# Side-chain changes in an antibody Fv modelled against a PIN domain nuclease

## The starting design

The starting design was a 226-residue antibody Fv set against a PIN domain nuclease from Actinomycetes. All structures and effects on binding were computed rather than measured.

Target sequence: MRLLVDSHVLLWLLYEPERIGPDAIRAIEQSESVAVSVASLWELTLKHRAGKLLPAPTELAEGIDALALDELPLLRRHVVAMRDVVLPHGDPFDAVLIAQAQSEARTFVTADRMLIASRYEAIDVRR

Starting Fv: VH: QITLKESGPTLVKPTQTLTLTCTFSGFSLTHSAVAMSWIRQPPGKALEWLALIYGDDSKRNNPSLKSRLTVTKDTSKNQVVLTMTNMDPVDTATYYCARAFVFFSFDYWGQGTLVTVSS VL: DIQMTQSPSSLSTSVGDRVTITCRASQGIDTFLAWYQQKPGKAPKLLIYEAYILQSGVASRFSGSGSGTDFTFTISSLQPEDVATYFCQQYYKFPLTFGQGTKLEIK

This is the structural model for those sequences.
Amino acid sequence: MRLLVDSHVLLWLLYEPERIGPDAIRAIEQSESVAVSVASLWELTLKHRAGKLLPAPTELAEGIDALALDELPLLRRHVVAMRDVVLPHGDPFDAVLIAQAQSEARTFVTADRMLIASRYEAIDVRR
Amino acid sequence: QITLKESGPTLVKPTQTLTLTCTFSGFSLTHSAVAMSWIRQPPGKALEWLALIYGDDSKRNNPSLKSRLTVTKDTSKNQVVLTMTNMDPVDTATYYCARAFVFFSFDYWGQGTLVTVSS
Amino acid sequence: DIQMTQSPSSLSTSVGDRVTITCRASQGIDTFLAWYQQKPGKAPKLLIYEAYILQSGVASRFSGSGSGTDFTFTISSLQPEDVATYFCQQYYKFPLTFGQGTKLEIK
């Protein structure tokens, strides 16, 4: 199984891994790959620059490397595929992550109840 | 286990200076993803954010109280200290310390300490 | 400063009912909003951050939605232990500001 984590799951992996549920831990441990999108680092960098997020982007990038997480680059085909993503929220970062997960055959990992209940396959990180 | 506890006087006379200490455990304030904040709640009223201190010792104060507030830390003792000058009966409130982690929402709070300002 | 206005100021309803509380910001705050529960004599407890992300260890009957200026907090089925005051907080910019609270009681 190949995974893609969202920005909040990344923050839990880096700073509060104890919040990750036992089923999600097993999925991560049994996976061939756990990826973080460049789009997630972009989102967190924007929040930090705006003074809304405490950790700096360089610290986040170093943490990604220390955890040996794979980088998923943001490609044209991912952005174009967002057109077909239907979400209850208008969050463009969630939409691009779902498009990437489908395009790259990765299973999405999230704490967002609406995404977990959506038609898109997702792992609940709290379970 | 993360814990926060406020300590200091519960009764202060008008014009005196209030000093409150927050003692915490289970995390380090030197961590860049952490900030500590002071927040108060007058009886029956809304919470009011007072001040925040980062791990790098930078600070933010509520501008409505600007020169009255000083926040400092002692990382060796896991303490954050609020000093508030020229206390007035309108400053009667429960004073909380709280942790900001990653975002500026507050995931852990102390139990609070009621400070009464009267003659 | 960004003012946070909650509605209603108080609410009395029955166990099992759906509860809805709203919070309005005086300017756009994107999704930089948190919801808290405060029981009498206790410190606030964070329930929701980023408008809709449930804090770890919080019951699934609690939810939040909205962006910009209008936000909604929902309890899908009220339980006796949910008697408390609920309030929102914006963290879009300093100073951080809180709503005045909504007192929730059971009939």

Numbering is sequential along each chain. Heavy- and light-chain residues carry the prefixes H: and L:, and target residues carry none.

CDR-H3 lay across two parts of the target. H:F101 rested on Y15 and E16, while H:V102, H:F103 and H:F104 met the loop running from G51 to A56. From CDR-H1, H:S32 hydrogen-bonded to E59. The light chain engaged K47 and K52, with further contacts that included H8, R19 and D112.

Each variant was made from, and compared with, the best design so far, termed the template.

## H:F101D

The CDR-H3 change H:F101D was predicted to bind far more loosely than the template and was discarded. The phenylalanine had covered Y15 and E16, whereas the variant could not be placed reliably. Aspartate presumably both removed that packing and brought a negative charge toward E16.

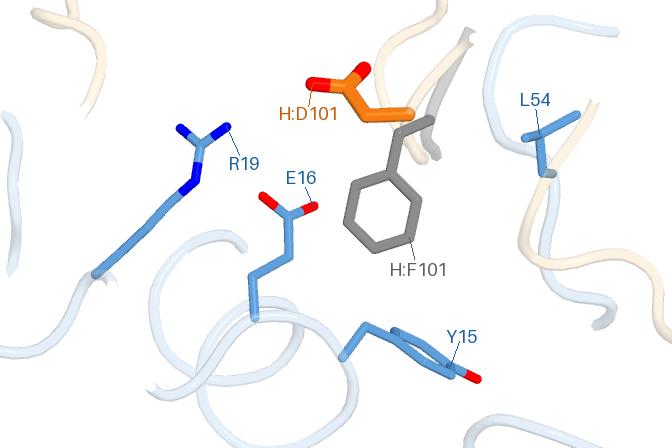
H:F101D is shown with the old side chain in gray, the new one in orange, and target residues Y15, E16, R19 and L54 in blue. Only one of the repeated predictions is pictured each time, with dashes for its possible hydrogen bonds; the text follows the consensus of the predictions, so the two can differ.

## H:F104I/L:E50Y

Together, H:F104I in CDR-H3 and L:E50Y in CDR-L2 left predicted binding about as it was, and the template stood. Isoleucine preserved the packing against K52 and L54. Tyrosine exchanged a salt bridge to K47 for contact with H8. Elsewhere, contacts formed with W12 and R19 while heavy-chain salt bridges to E16 and R19 disappeared, so gains and losses may have cancelled.

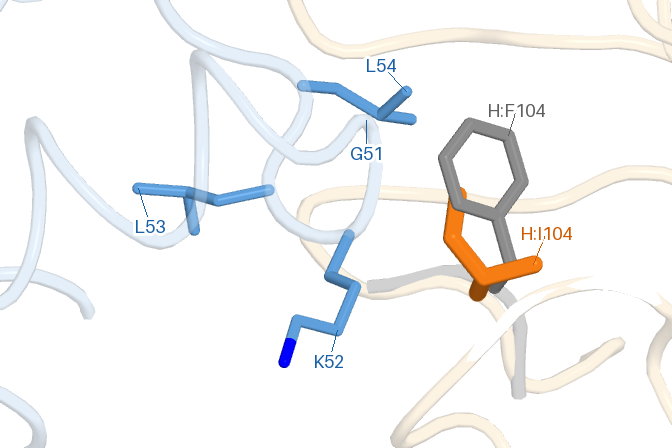
H:F104I is shown beside target residues G51 to L54.

## H:V102L

Relative to the template, H:V102L was computed to bind far better, and it was carried forward. This CDR-H3 residue kept its backbone hydrogen bond to L54, but its side chain moved from L11 and L53 to Y15 and P55. The longer leucine probably bridged these nonpolar rings more effectively. L:Y49 also gained a hydrogen bond to R19, although the salt bridges from H:R99 to E16 and H:D107 to R19 were lost.

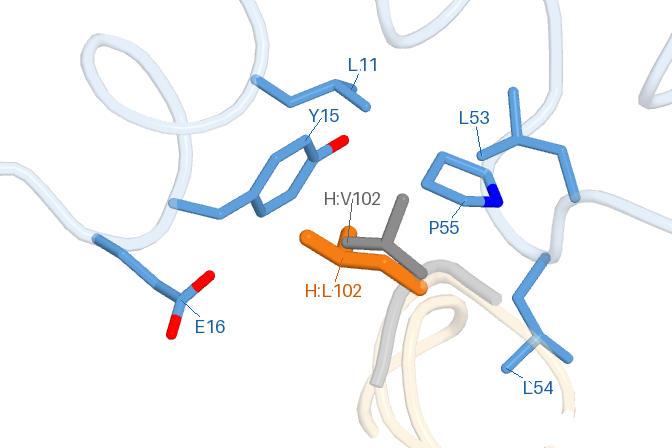
H:V102L is shown among target residues L11, Y15, L53, L54 and P55.

## H:Y54V

When H:Y54V was introduced into CDR-H2, predicted binding improved, and the variant became the template. Valine lay against target L54, as tyrosine had. H:S32 gained hydrogen bonds to A56 and E59, while L:E50 lost its salt bridge to K47. The smaller side chain may have let neighbouring CDR-H1 settle closer.

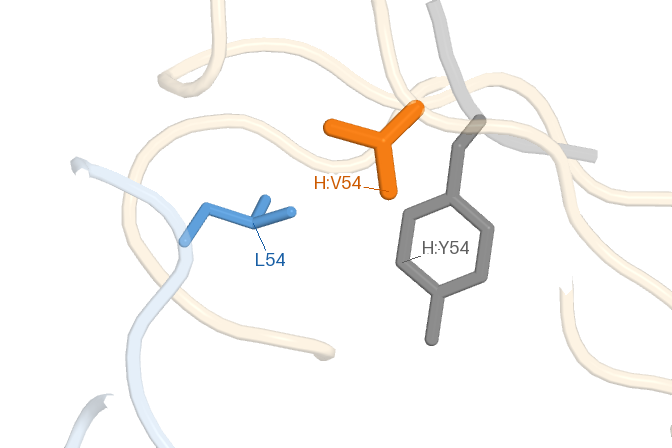
H:Y54V is shown next to target L54.

## H:F104P/L:Y52D

With H:F104P and L:Y52D made together, binding was expected to improve, and both were retained. Proline narrowed the CDR-H3 contact from G51, K52 and L54 to K52 alone. In CDR-L2, the tyrosine had by then only grazed D112, and aspartate found no stable partner. These reduced contacts did not explain the gain. Proline may have stiffened the loop, but neither change was introduced separately.

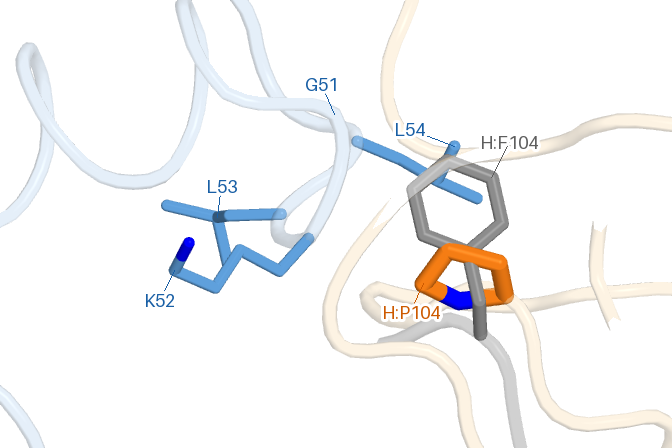
H:F104P is shown against target residues G51 to L54.

## H:S32F/H:P104Y

Modelled target engagement was greatly reduced by H:S32F/H:P104Y, and the pair was rejected. In CDR-H1, serine had fitted against P55 and A56 and hydrogen-bonded to A56 and E59, whereas phenylalanine merely leaned on E59. Tyrosine restored CDR-H3 contacts with G51 and L54. The lost hydrogen bonds were a plausible cause, although removing proline could also have contributed.

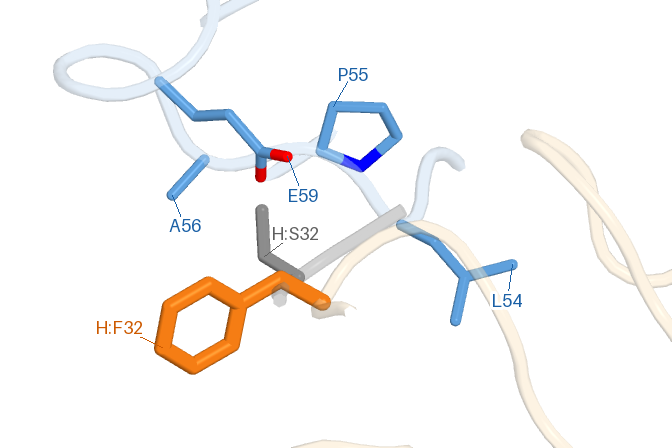
H:S32F is shown with target residues L54, P55, A56 and E59.

## H:S32W/H:P104E

The variant H:S32W/H:P104E was predicted to bind far more loosely than the template and was set aside. No dependable bound arrangement emerged. Tryptophan may have been too large for the serine's niche by P55 and A56, and glutamate may have replaced proline poorly despite the nearby K52, but their effects could not be separated.

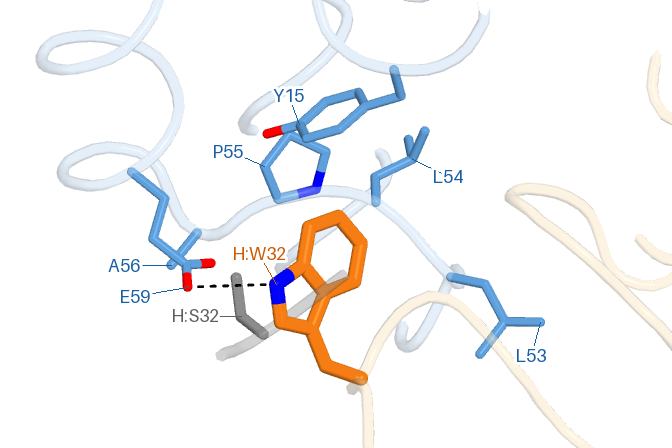
H:S32W is shown with target residues Y15, P55, A56 and E59.

## H:S32Y

On its own, H:S32Y greatly weakened predicted binding and was not kept. Tyrosine touched Y15, P55 and E59 and hydrogen-bonded to Y15, but the serine's hydrogen bonds vanished, as did the contact of H:A33 with Y15. An aromatic residue here was thus sufficient for a large penalty, probably because it disrupted a close polar fit.

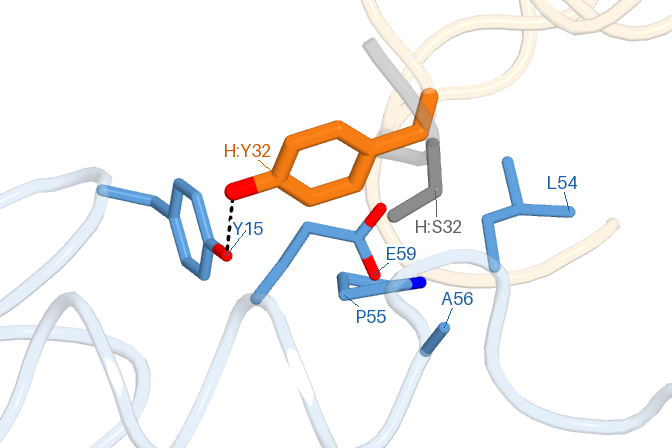
H:S32Y is shown among target residues Y15, P55, A56 and E59.

## H:A35T

Against the template, the CDR-H1 change H:A35T was computed to bind worse, so alanine stayed. Threonine pressed on L54, which alanine had only brushed, and H:P104 also reached L54. The added contacts did not account for the decline, though a branched, polar side chain may have fitted poorly here.

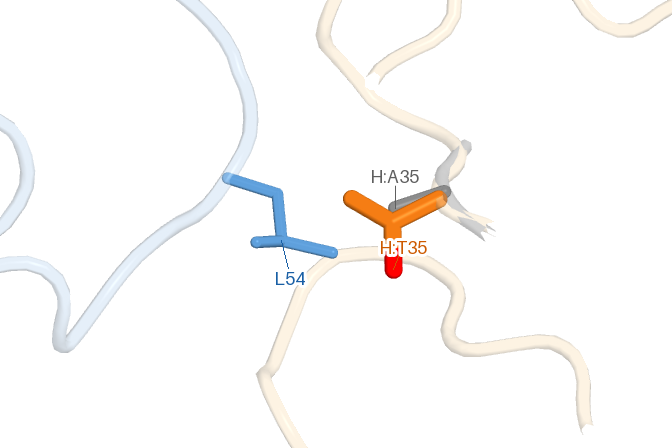
H:A35T is shown beside target L54.

## H:L102K

When H:L102K was introduced into CDR-H3, predicted binding weakened, and leucine was retained. Lysine kept the backbone bond to L54 and the packing against Y15 and E16, and it added a salt bridge to E16. However, it no longer met P55, and H:F101 lost contact with E16. The charge pair apparently did not repay the lost packing.

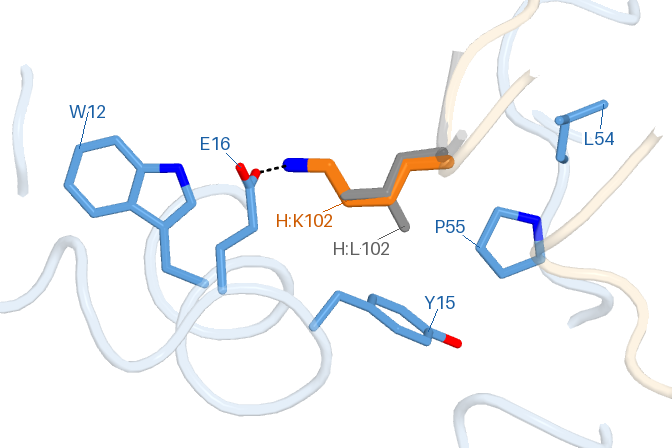
H:L102K is shown with target residues Y15, E16, L54 and P55.

## H:L102G

With H:L102G, binding was expected to be severely compromised, and the template was unchanged. Glycine preserved only the backbone bond to L54, leaving Y15, E16 and P55 without the leucine's cover. H:S32 also lost its hold on A56, suggesting that leucine helped to seat CDR-H1 as well.

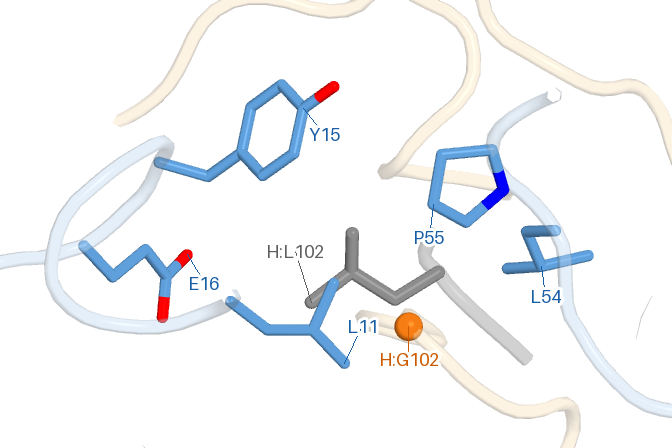
H:L102G is shown with target residues Y15, E16, L54 and P55.

## H:S32D

The modelled effect of H:S32D was reduced target engagement, so serine remained. Aspartate still touched P55 and hydrogen-bonded to the A56 backbone, but it placed a negative charge beside E59, where serine had formed hydrogen bonds. Repulsion was the likely cost, and the partly preserved fit may explain why it was milder than that of tyrosine.

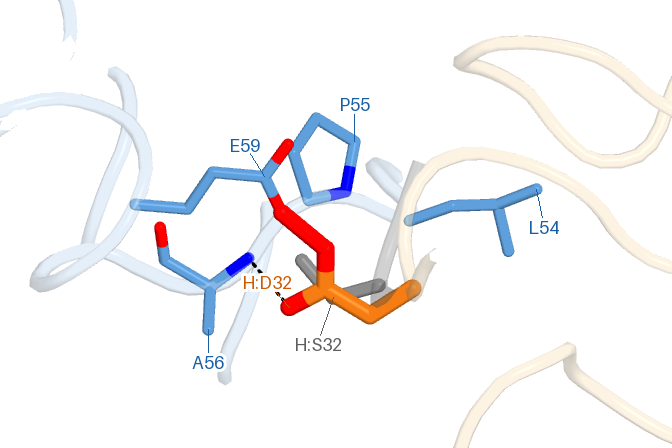
H:S32D is shown near target residues P55, A56 and E59.

## H:P104S

The CDR-H3 variant H:P104S was predicted to bind far more loosely and was dropped. Proline had rested against K52, whereas serine only skimmed G51, K52 and L54. H:S32 also lost its packing with A56 and its backbone bond to E59. Since phenylalanine and isoleucine had been accommodated earlier, serine probably lacked both their nonpolar bulk and proline's rigidity.

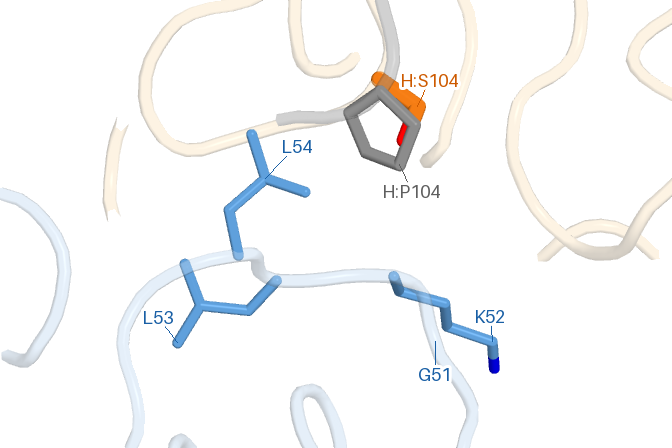
H:P104S is shown alongside target residues G51 to L54.

## H:H31T/L:Y92D

Combining H:H31T in CDR-H1 with L:Y92D in CDR-L3 strengthened predicted binding, and both entered the template. Threonine, like histidine before it, made only marginal contact with E59. Aspartate replaced the tyrosine's packing and backbone hydrogen bond to K52 with a salt bridge. That charge pairing was a plausible source of the gain, although no variant isolated it.

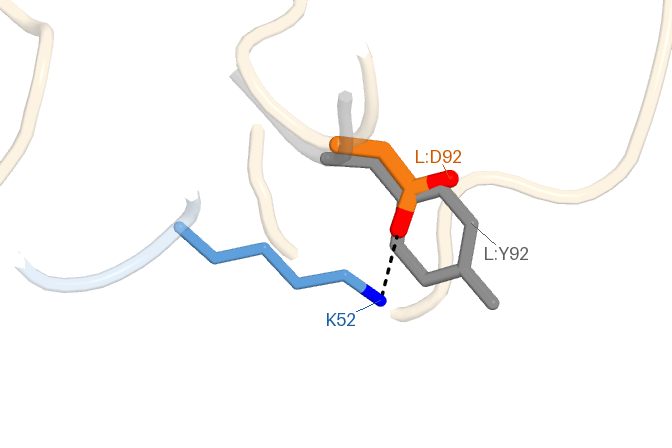
L:Y92D is shown with target K52.

## H:F103Y/L:F32N

Compared with the template, H:F103Y/L:F32N was computed to bind about equally and was not adopted. In CDR-H3, tyrosine lay against L53 as phenylalanine had. In CDR-L1, asparagine kept contact with K52 but lost K47, while the framework residue L:Y49 gained a hydrogen bond to E16. Both changes appeared tolerable, at least together.

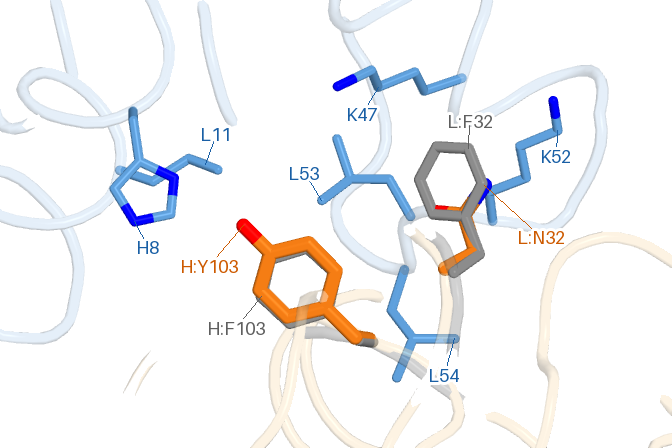
H:F103Y/L:F32N is shown with target residues H8, L11, K47, K52 and L53.

## L:F32L/L:D92N

When L:F32L/L:D92N was introduced, predicted binding was essentially unchanged, and the template was kept. Leucine in CDR-L1 touched K52 but no longer K47, and asparagine in CDR-L3 replaced the salt bridge to K52 with a hydrogen bond. Unless the changes offset each other, a neutral polar partner served K52 about as well as an acid.

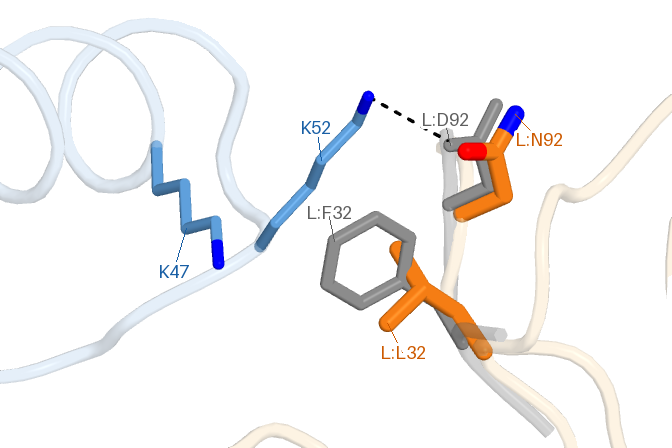
L:F32L/L:D92N is shown with target residues K47 and K52.

## The final design

The best design carried H:H31T/H:Y54V/H:V102L/H:F104P/L:Y52D/L:Y92D and was predicted to bind far better than the starting Fv, with a confidently modelled interface.

Final Fv: VH: QITLKESGPTLVKPTQTLTLTCTFSGFSLTTSAVAMSWIRQPPGKALEWLALIVGDDSKRNNPSLKSRLTVTKDTSKNQVVLTMTNMDPVDTATYYCARAFLFPSFDYWGQGTLVTVSS VL: DIQMTQSPSSLSTSVGDRVTITCRASQGIDTFLAWYQQKPGKAPKLLIYEADILQSGVASRFSGSGSGTDFTFTISSLQPEDVATYFCQQYDKFPLTFGQGTKLEIK

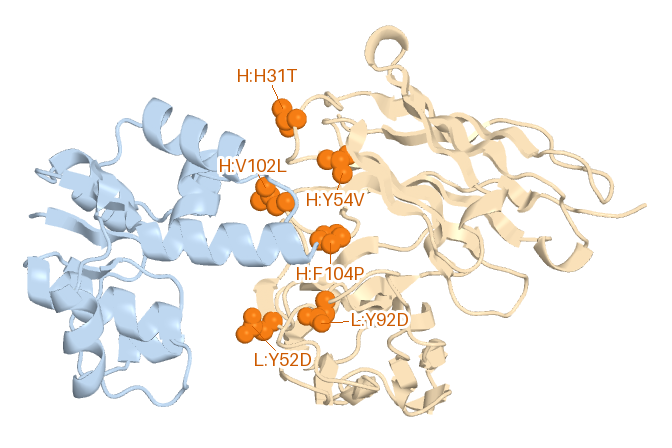
The final complex is shown with the target in pale blue, the binder in pale orange, and side chains that differ from the start as orange spheres.

## What the target wants from a binder

The predictions favored an interface centred on CDR-H3, spanning Y15, E16 and the G51 to A56 loop. They preferred the ring of H:F101 over Y15 and E16, and a leucine at H:102 that reached Y15 and P55 while its backbone bonded to L54. Proline suited H:104, against K52. Nearby, smaller residues fared best: serine at H:32 to hydrogen-bond with A56 and E59, alanine at H:35 and valine at H:54.

The light chain appeared more permissive, accepting aspartate or asparagine at L:92 as a partner for K52 and several side chains at L:32, although this evidence came from paired changes.

The predictions disfavored aromatic or acidic residues at H:32, threonine at H:35, aspartate at H:101, a shorter or positively charged side chain at H:102, and serine at H:104. An added contact or salt bridge did not by itself ensure tighter predicted binding.